Designing a minibinder against a putative bacterial acetyltransferase

The target is a putative acetyltransferase from bacteria, possibly a single domain of it: MVCKEGEIRIGDYSNIGTDCALLSETKIEIGRYVFLAGRCYLVAGGNHGFKDRETPIMFQPSLSKGGITVEEDVWLGASVTVLDGVVLGKGTVVGAASLVNRPIPPYSIAYGVPARRVQER

The starting binder is: MSKEKEKKFKKIVKNSKGEDVEVDVTAKLKEIEDGMIIKFKFIRKDKGESGSLSITISKKASGNVNLIRPVGDDVQITQNLQVVLPLFKKSQ

A model of the two together, with the target as the first chain:
Amino acid sequence: MVCKEGEIRIGDYSNIGTDCALLSETKIEIGRYVFLAGRCYLVAGGNHGFKDRETPIMFQPSLSKGGITVEEDVWLGASVTVLDGVVLGKGTVVGAASLVNRPIPPYSIAYGVPARRVQER
Amino acid sequence: MSKEKEKKFKKIVKNSKGEDVEVDVTAKLKEIEDGMIIKFKFIRKDKGESGSLSITISKKASGNVNLIRPVGDDVQITQNLQVVLPLFKKSQ
Repeated sequence: MVCKEGEIRIGDYSNIGTDCALLSETKIEIGRYVFLAGRCYLVAGGNHGFKDRETPIMFQPSLSKGGITVEEDVWLGASVTVLDGVVLGKGTVVGAASLVNRPIPPYSIAYGVPARRVQER
Repeated sequence: MSKEKEKKFKKIVKNSKGEDVEVDVTAKLKEIEDGMIIKFKFIRKDKGESGSLSITISKKASGNVNLIRPVGDDVQITQNLQVVLPLFKKSQ
């Protein structure tokens, strides 16, 4: 998906912890009852190409991977990074300092760099 | 009267070469039944490139958030937004 307008939505009863940053070139959707602990970074953008060795990477175009969706009742521990294209399924808990680069199924407990589901909640 | 307010202001940001870039910002604020919509438009004065970012916030959400919008290849605009619990109503 290519979008010229960034969008962010934050639903009912969600709490965004201190020093969180949301970068959106397309969309970041945060559902209800979502808890982001401090220093989380959701980056829905900045996927620059890097194959052209004659152009600095920062000047190569970025492509969307569809944005980020954080479904209802998700808890991100402190300092979690979520990359473009990720859907965090309903009820998932992500351990602190994790890097989420792929969708996580509902009701997961996930952590690591990169984060992987380690058990069901 | 109208539920929509508009503010215009300027920011100075650094590009990737460390040079100052002036950015015109228009923020349109609109109350809705269950929250607020804020639409930002950012226009770079040096190249005329623009980008927009809208944020819809429930009146029941809370926190403090840094919004980041890249505009062009070499500038990112950061806008801090204090997201607070619904206040006293009056009826919101």

All structures and binding effects described here come from computation, not from measurement.

The binder is first altered by P70K. Its P70 sits in a strand and rests against target L23 and E25. The predicted grip on the target is thereby tightened. K70 forms a hydrogen bond to target H48, while binder L53 loses contact with target E7. The likely advantage is a long side chain that can donate a hydrogen bond, which proline cannot. This design becomes the reference, the best so far, on which further replacements are made.

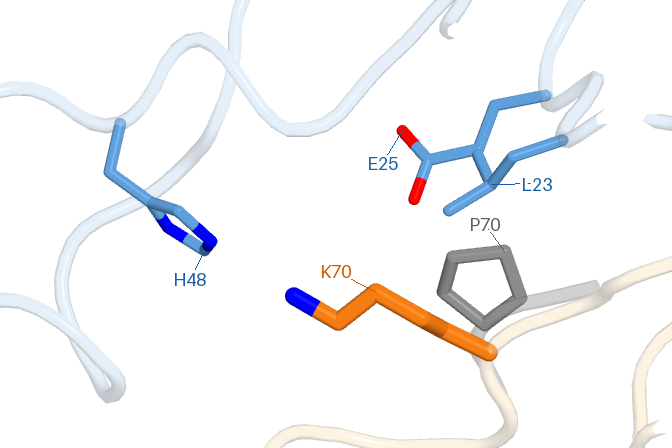
P70K beside target L23, E25 and H48, with the old side chain in gray, the new one in orange and target residues in blue. Dashes in these pictures mark polar contacts in a single prediction; a bond that most other predictions lack is treated as absent in the text.

In the same binder strand, I68K replaces an isoleucine that lies on target A21 and L23 and forms backbone hydrogen bonds with L22 and S24. Scored against the target, this variant shows a predicted loss in affinity. Lysine keeps the same partners, so the contacts do not explain the loss. The reference stays.

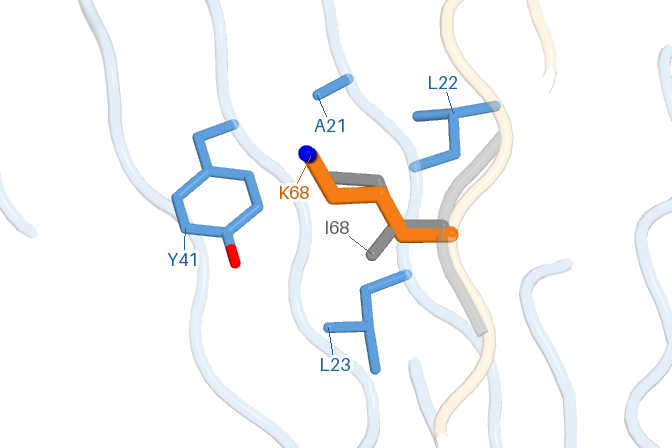
I68K with target A21, L22, L23 and Y41.

The next design combines S16G and A61L, both in binder loops. S16 contacts target M58, and A61 only grazes target I10, G11, Y13 and S14. For this pair, predicted binding is far lower, and the model cannot place the binder with confidence. Glycine may loosen its loop, or leucine may crowd the space alanine occupied, but the effects cannot be separated. Neither is kept.

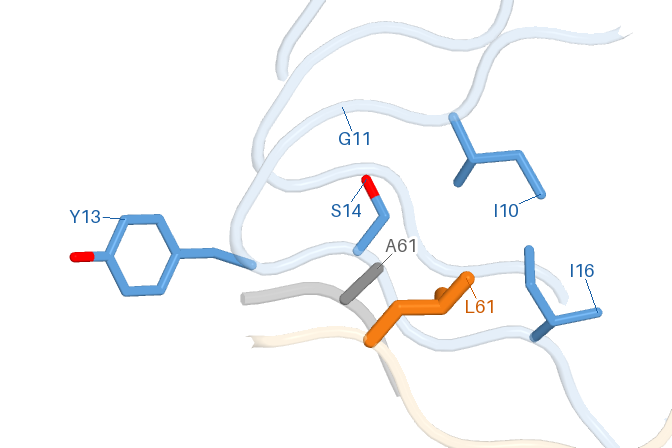
A61L with target I10, G11, Y13, S14 and I16.

K70H replaces the binder lysine that bonds to target H48. From what the model says, it likely has little effect on binding. Histidine forms a hydrogen bond to target E25 instead, and binder K60 adds one to the backbone of target D12. Position 70 seems to accept either polar side chain with a partner in reach. The reference retains lysine.

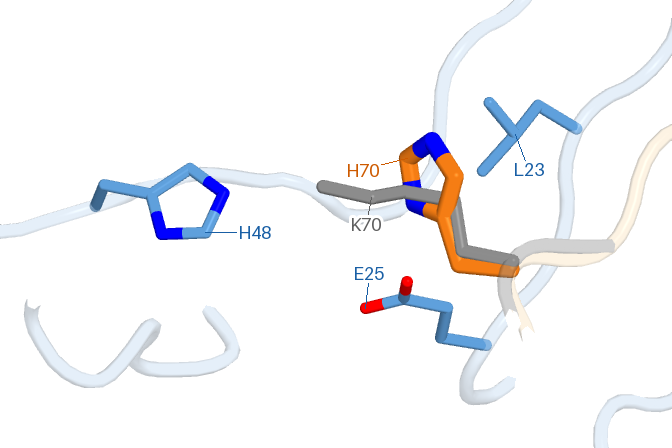
K70H with target L23, E25 and H48.

N66F changes a binder strand residue that touches target A21, pairs with the backbone of C20 and L22, and makes a further hydrogen bond to the C20 backbone. My guess, following the prediction, is that it strengthens binding. Phenylalanine gives up that further bond but keeps the backbone pairing and lies against target D19 and A21. The ring probably buries enough surface to repay the loss. This design is the new reference.

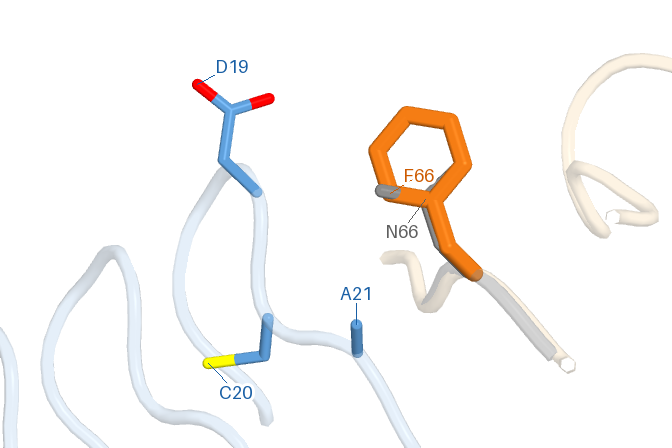
N66F with target D19, C20 and A21.

The binder is next altered by L67I, at a strand position that only brushes target I8 and L22. Its modelled grip is thereby loosened. Isoleucine settles against target I8, so a closer contact is not necessarily a better one. Branching next to the backbone may fit this spot less well, and leucine stays.

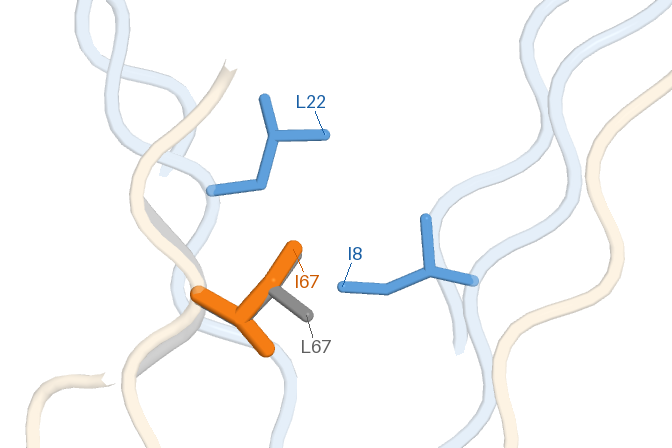
L67I with target I8 and L22.

D73Y replaces a binder loop aspartate that leans on target F59. Scored against the target, the variant shows essentially no change in predicted affinity. Tyrosine reaches both M58 and F59, but binder I57 and V65 lose contact with target I10 and I16, respectively. These changes may offset one another. The reference is unchanged.

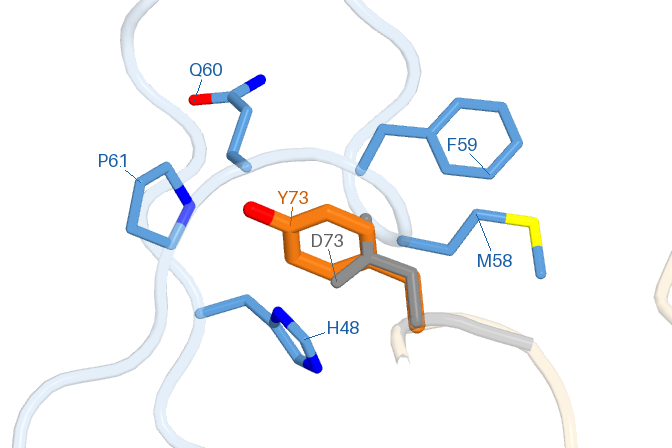
D73Y with target H48, M58 and F59.

T56H falls in another binder strand, where threonine forms backbone hydrogen bonds with target I8 and I10. For T56H, computed binding is lower. Histidine preserves those bonds and touches target R9, while binder I57 slips off target I10. Threonine favors strands, and the bulkier ring may sit less comfortably beside the arginine. T56 is retained.

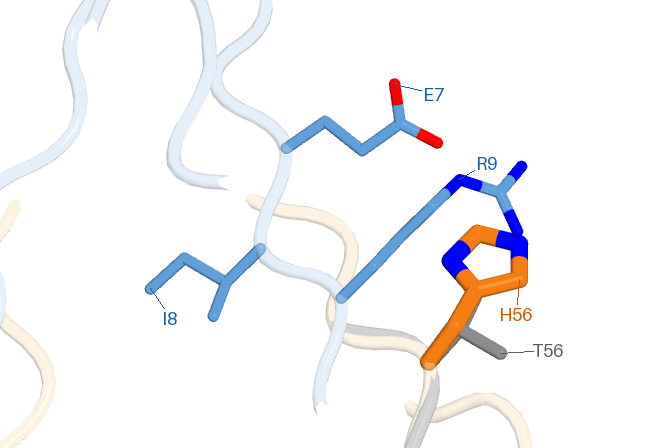
T56H with target E7, I8 and R9.

N64T changes a binder loop asparagine that has only faint contact with target I16 and G17 in the reference. From what the model says, it likely diminishes binding greatly. T64 makes a backbone hydrogen bond to target I16, and binder I57 leaves target I10, but this hardly accounts for so large a drop. Asparagine can adopt backbone angles that threonine resists, so loop shape may be the cause. N64 stays.

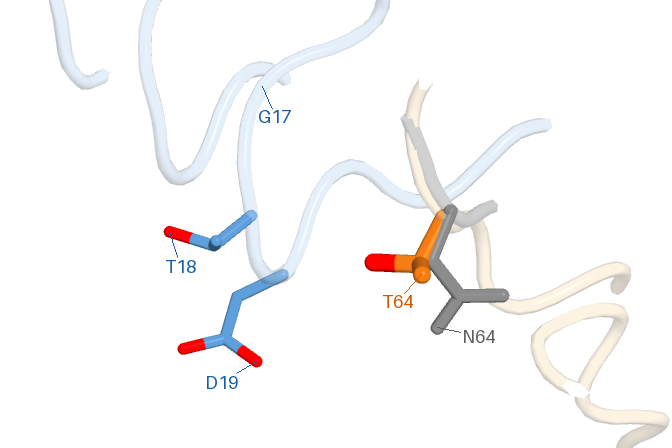
N64T with target G17, T18 and D19.

D73N removes the charge from the binder residue beside target F59. My guess from the computation is that it leaves binding about unchanged. Asparagine touches target M58 and F59, as tyrosine did. With aspartate, asparagine and tyrosine faring alike, neither charge nor size seems to matter much here. The reference keeps D73.

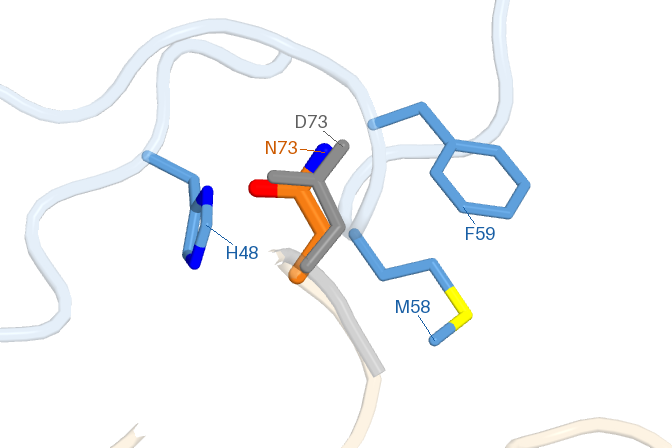
D73N with target H48, M58 and F59.

The binder is now altered by I55V and I68K together. I55 lies against target I8, while I68 covers target L23 and pairs with the backbone of L22 and S24. The predicted grip is thereby tightened. V55 still meets I8, and K68 keeps the pairing while stretching across target A21, L23 and Y41. Binder R69 also gains contact with target E25, and binder Q76 with target L23.

Recall that I68K alone was predicted to weaken binding before F66 was present. Its effect may depend on its neighbors, or V55 may supply the gain. Neither replacement can take the credit alone, and both enter the reference.

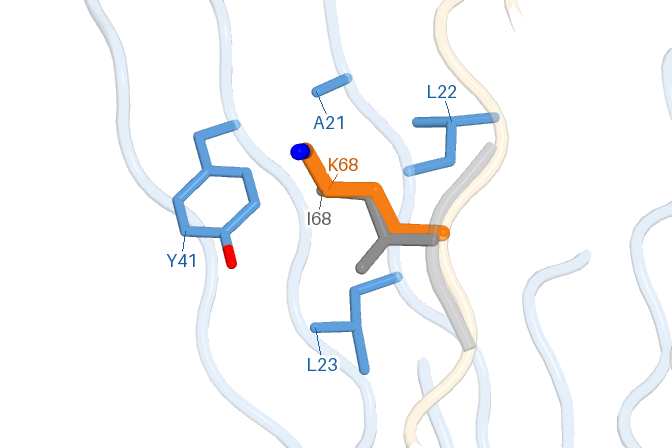
I68K, here made alongside I55V, with target A21, L22, L23 and Y41.

I32E puts a charge at a binder loop position with no lasting target contact. Scored against the target, the variant shows a large predicted loss in affinity. E32 makes no stable contact either, yet binder D73 and Q76 part from target F59 and L23, respectively. Isoleucine may help hold the binder's own fold together, a role glutamate would fill poorly. I32 stays.

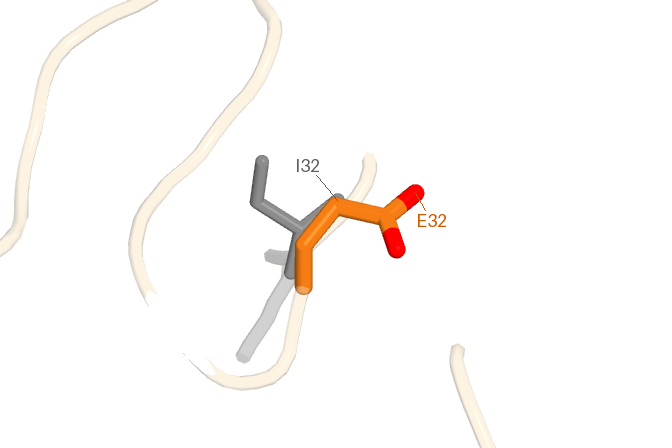
I32E, with no target residue near enough to be drawn.

The next design pairs G51A with F66N. Binder G51, in a strand, skims target K4, and binder F66 covers target D19 and A21. For this pair, predicted binding is lower. A51 grazes target C3, and N66 recovers its extra bond to the C20 backbone but gives up D19. Binder N64 gains a backbone bond to target I16, while binder R69 and K70 leave target E25 and binder Q76 leaves target L23. The result fits the earlier preference for phenylalanine, although G51A may contribute. Neither is kept.

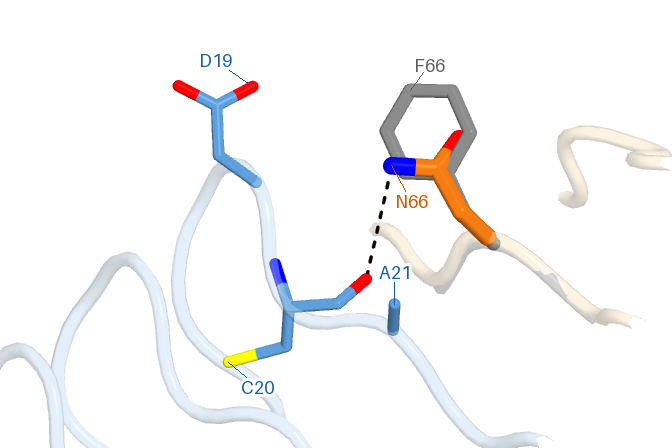
F66N, here made alongside G51A, with target D19, C20 and A21.

Q79V lies in a further binder strand, where glutamine has no persistent target contact. From what the model says, it likely diminishes binding sharply. Valine also stays clear of the target. Binder S16 and V65 pick up target F59 and A21, while binder R69 and Q76 lose target E25 and L23. The effect is presumably indirect, perhaps a shift in the binder's sheet. Q79 is retained.

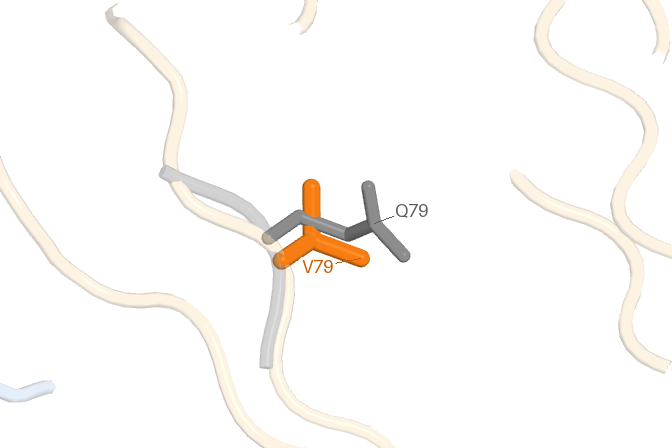
Q79V, with no target residue near enough to be drawn.

G51A is now combined with V75A. Binder G51 lightly touches target K4, and binder V75, in the same strand as Q79, has no regular target partner. My guess, based on the model, is that the pair weakens binding. A51 brushes target C3 and K4, and A75 remains out of contact. Binder N64 gains a backbone bond to target I16, but binder K70 and Q76 lose target E25 and L23. This design cannot show which replacement is responsible, and the reference stands.

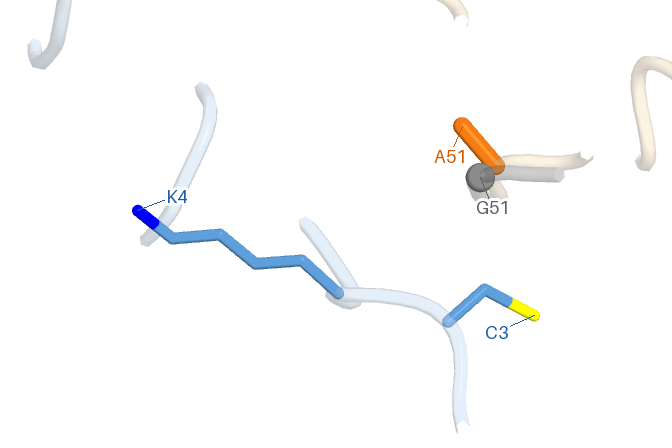
G51A, here made alongside V75A, with target C3 and K4.

The binder is then altered by P86E, in a helix, where proline makes no sustained target contact. Its predicted grip is kept much as it was. Glutamate finds no partner either, so this position seems tolerant. Binder Q76 loses target L23 here too, suggesting that this contact is dispensable and does not by itself explain the earlier drops. P86 stays.

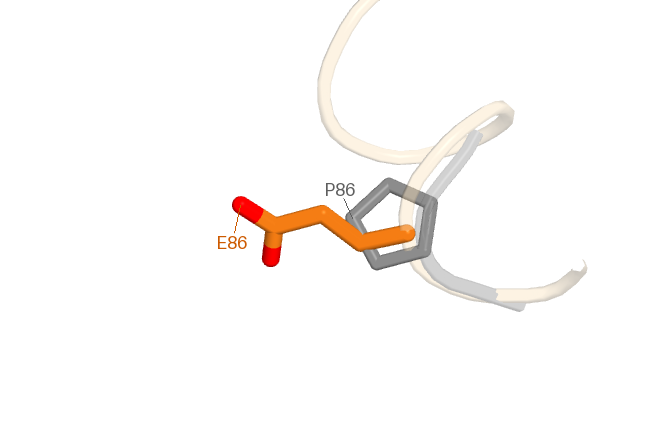
P86E, with no target residue near enough to be drawn.

V75A is now made alone, shortening the binder valine that lies outside the interface. Scored against the target, the variant shows a large predicted loss in affinity. A75 gains no contact, and binder I57, D73 and Q76 lose target I10, F59 and L23, respectively. Valine probably supports the binder's sheet better than alanine does. V75A is thus enough to cause a drop, and G51A may even have softened it in the pair. The reference keeps V75.

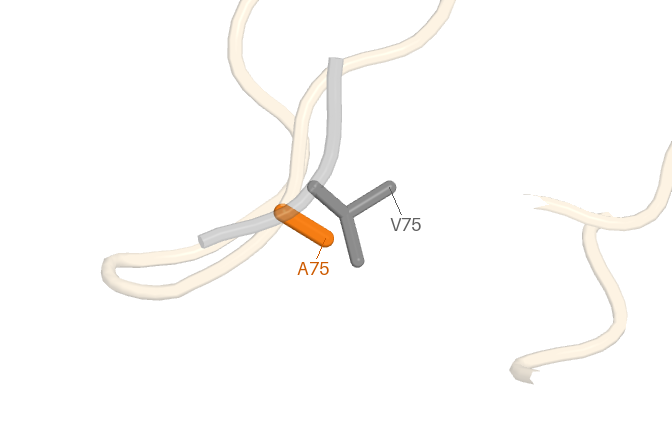
V75A, with no target residue near enough to be drawn.

The best design carries I55V, N66F, I68K and P70K. It is predicted to bind far better than the starting binder, with a confidently modelled interface.

Its sequence is: MSKEKEKKFKKIVKNSKGEDVEVDVTAKLKEIEDGMIIKFKFIRKDKGESGSLSVTISKKASGNVFLKRKVGDDVQITQNLQVVLPLFKKSQ

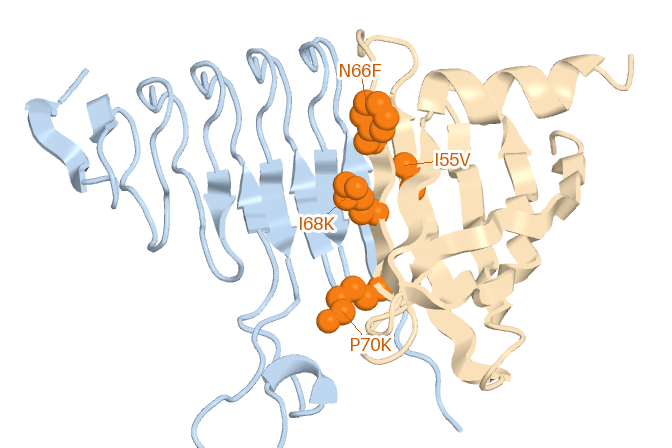
The final complex, with the target in pale blue, the binder in pale orange and side chains that differ from the start as orange spheres.

For this target, the predictions favor a binder that pairs with exposed backbone. Binder S52, S54, T56 and S58 follow target G6, I8 and I10, binder K60 and S62 continue along target Y13 to I16, and binder F66 and K68 pair with target C20, L22 and S24. Nonpolar side chains at binder 53, 55, 57 and 65 cover target I8, I10, I16 and L22, while binder S16 and D73 meet target M58 and F59.

On this framework, the predictions favor an aromatic ring at binder 66 over target D19 and A21, and lysine or histidine at 70 near target H48 and E25. Lysine at 68 is favored only in the combination tested, with V55 and F66. Positions 73 and 86 tolerate the replacements tried. The predictions argue against histidine at 56, threonine at 64, isoleucine at 67, and S16G combined with A61L. They also favor preserving binder I32, V75 and Q79, which make no stable target contact but probably hold the binding surface in shape.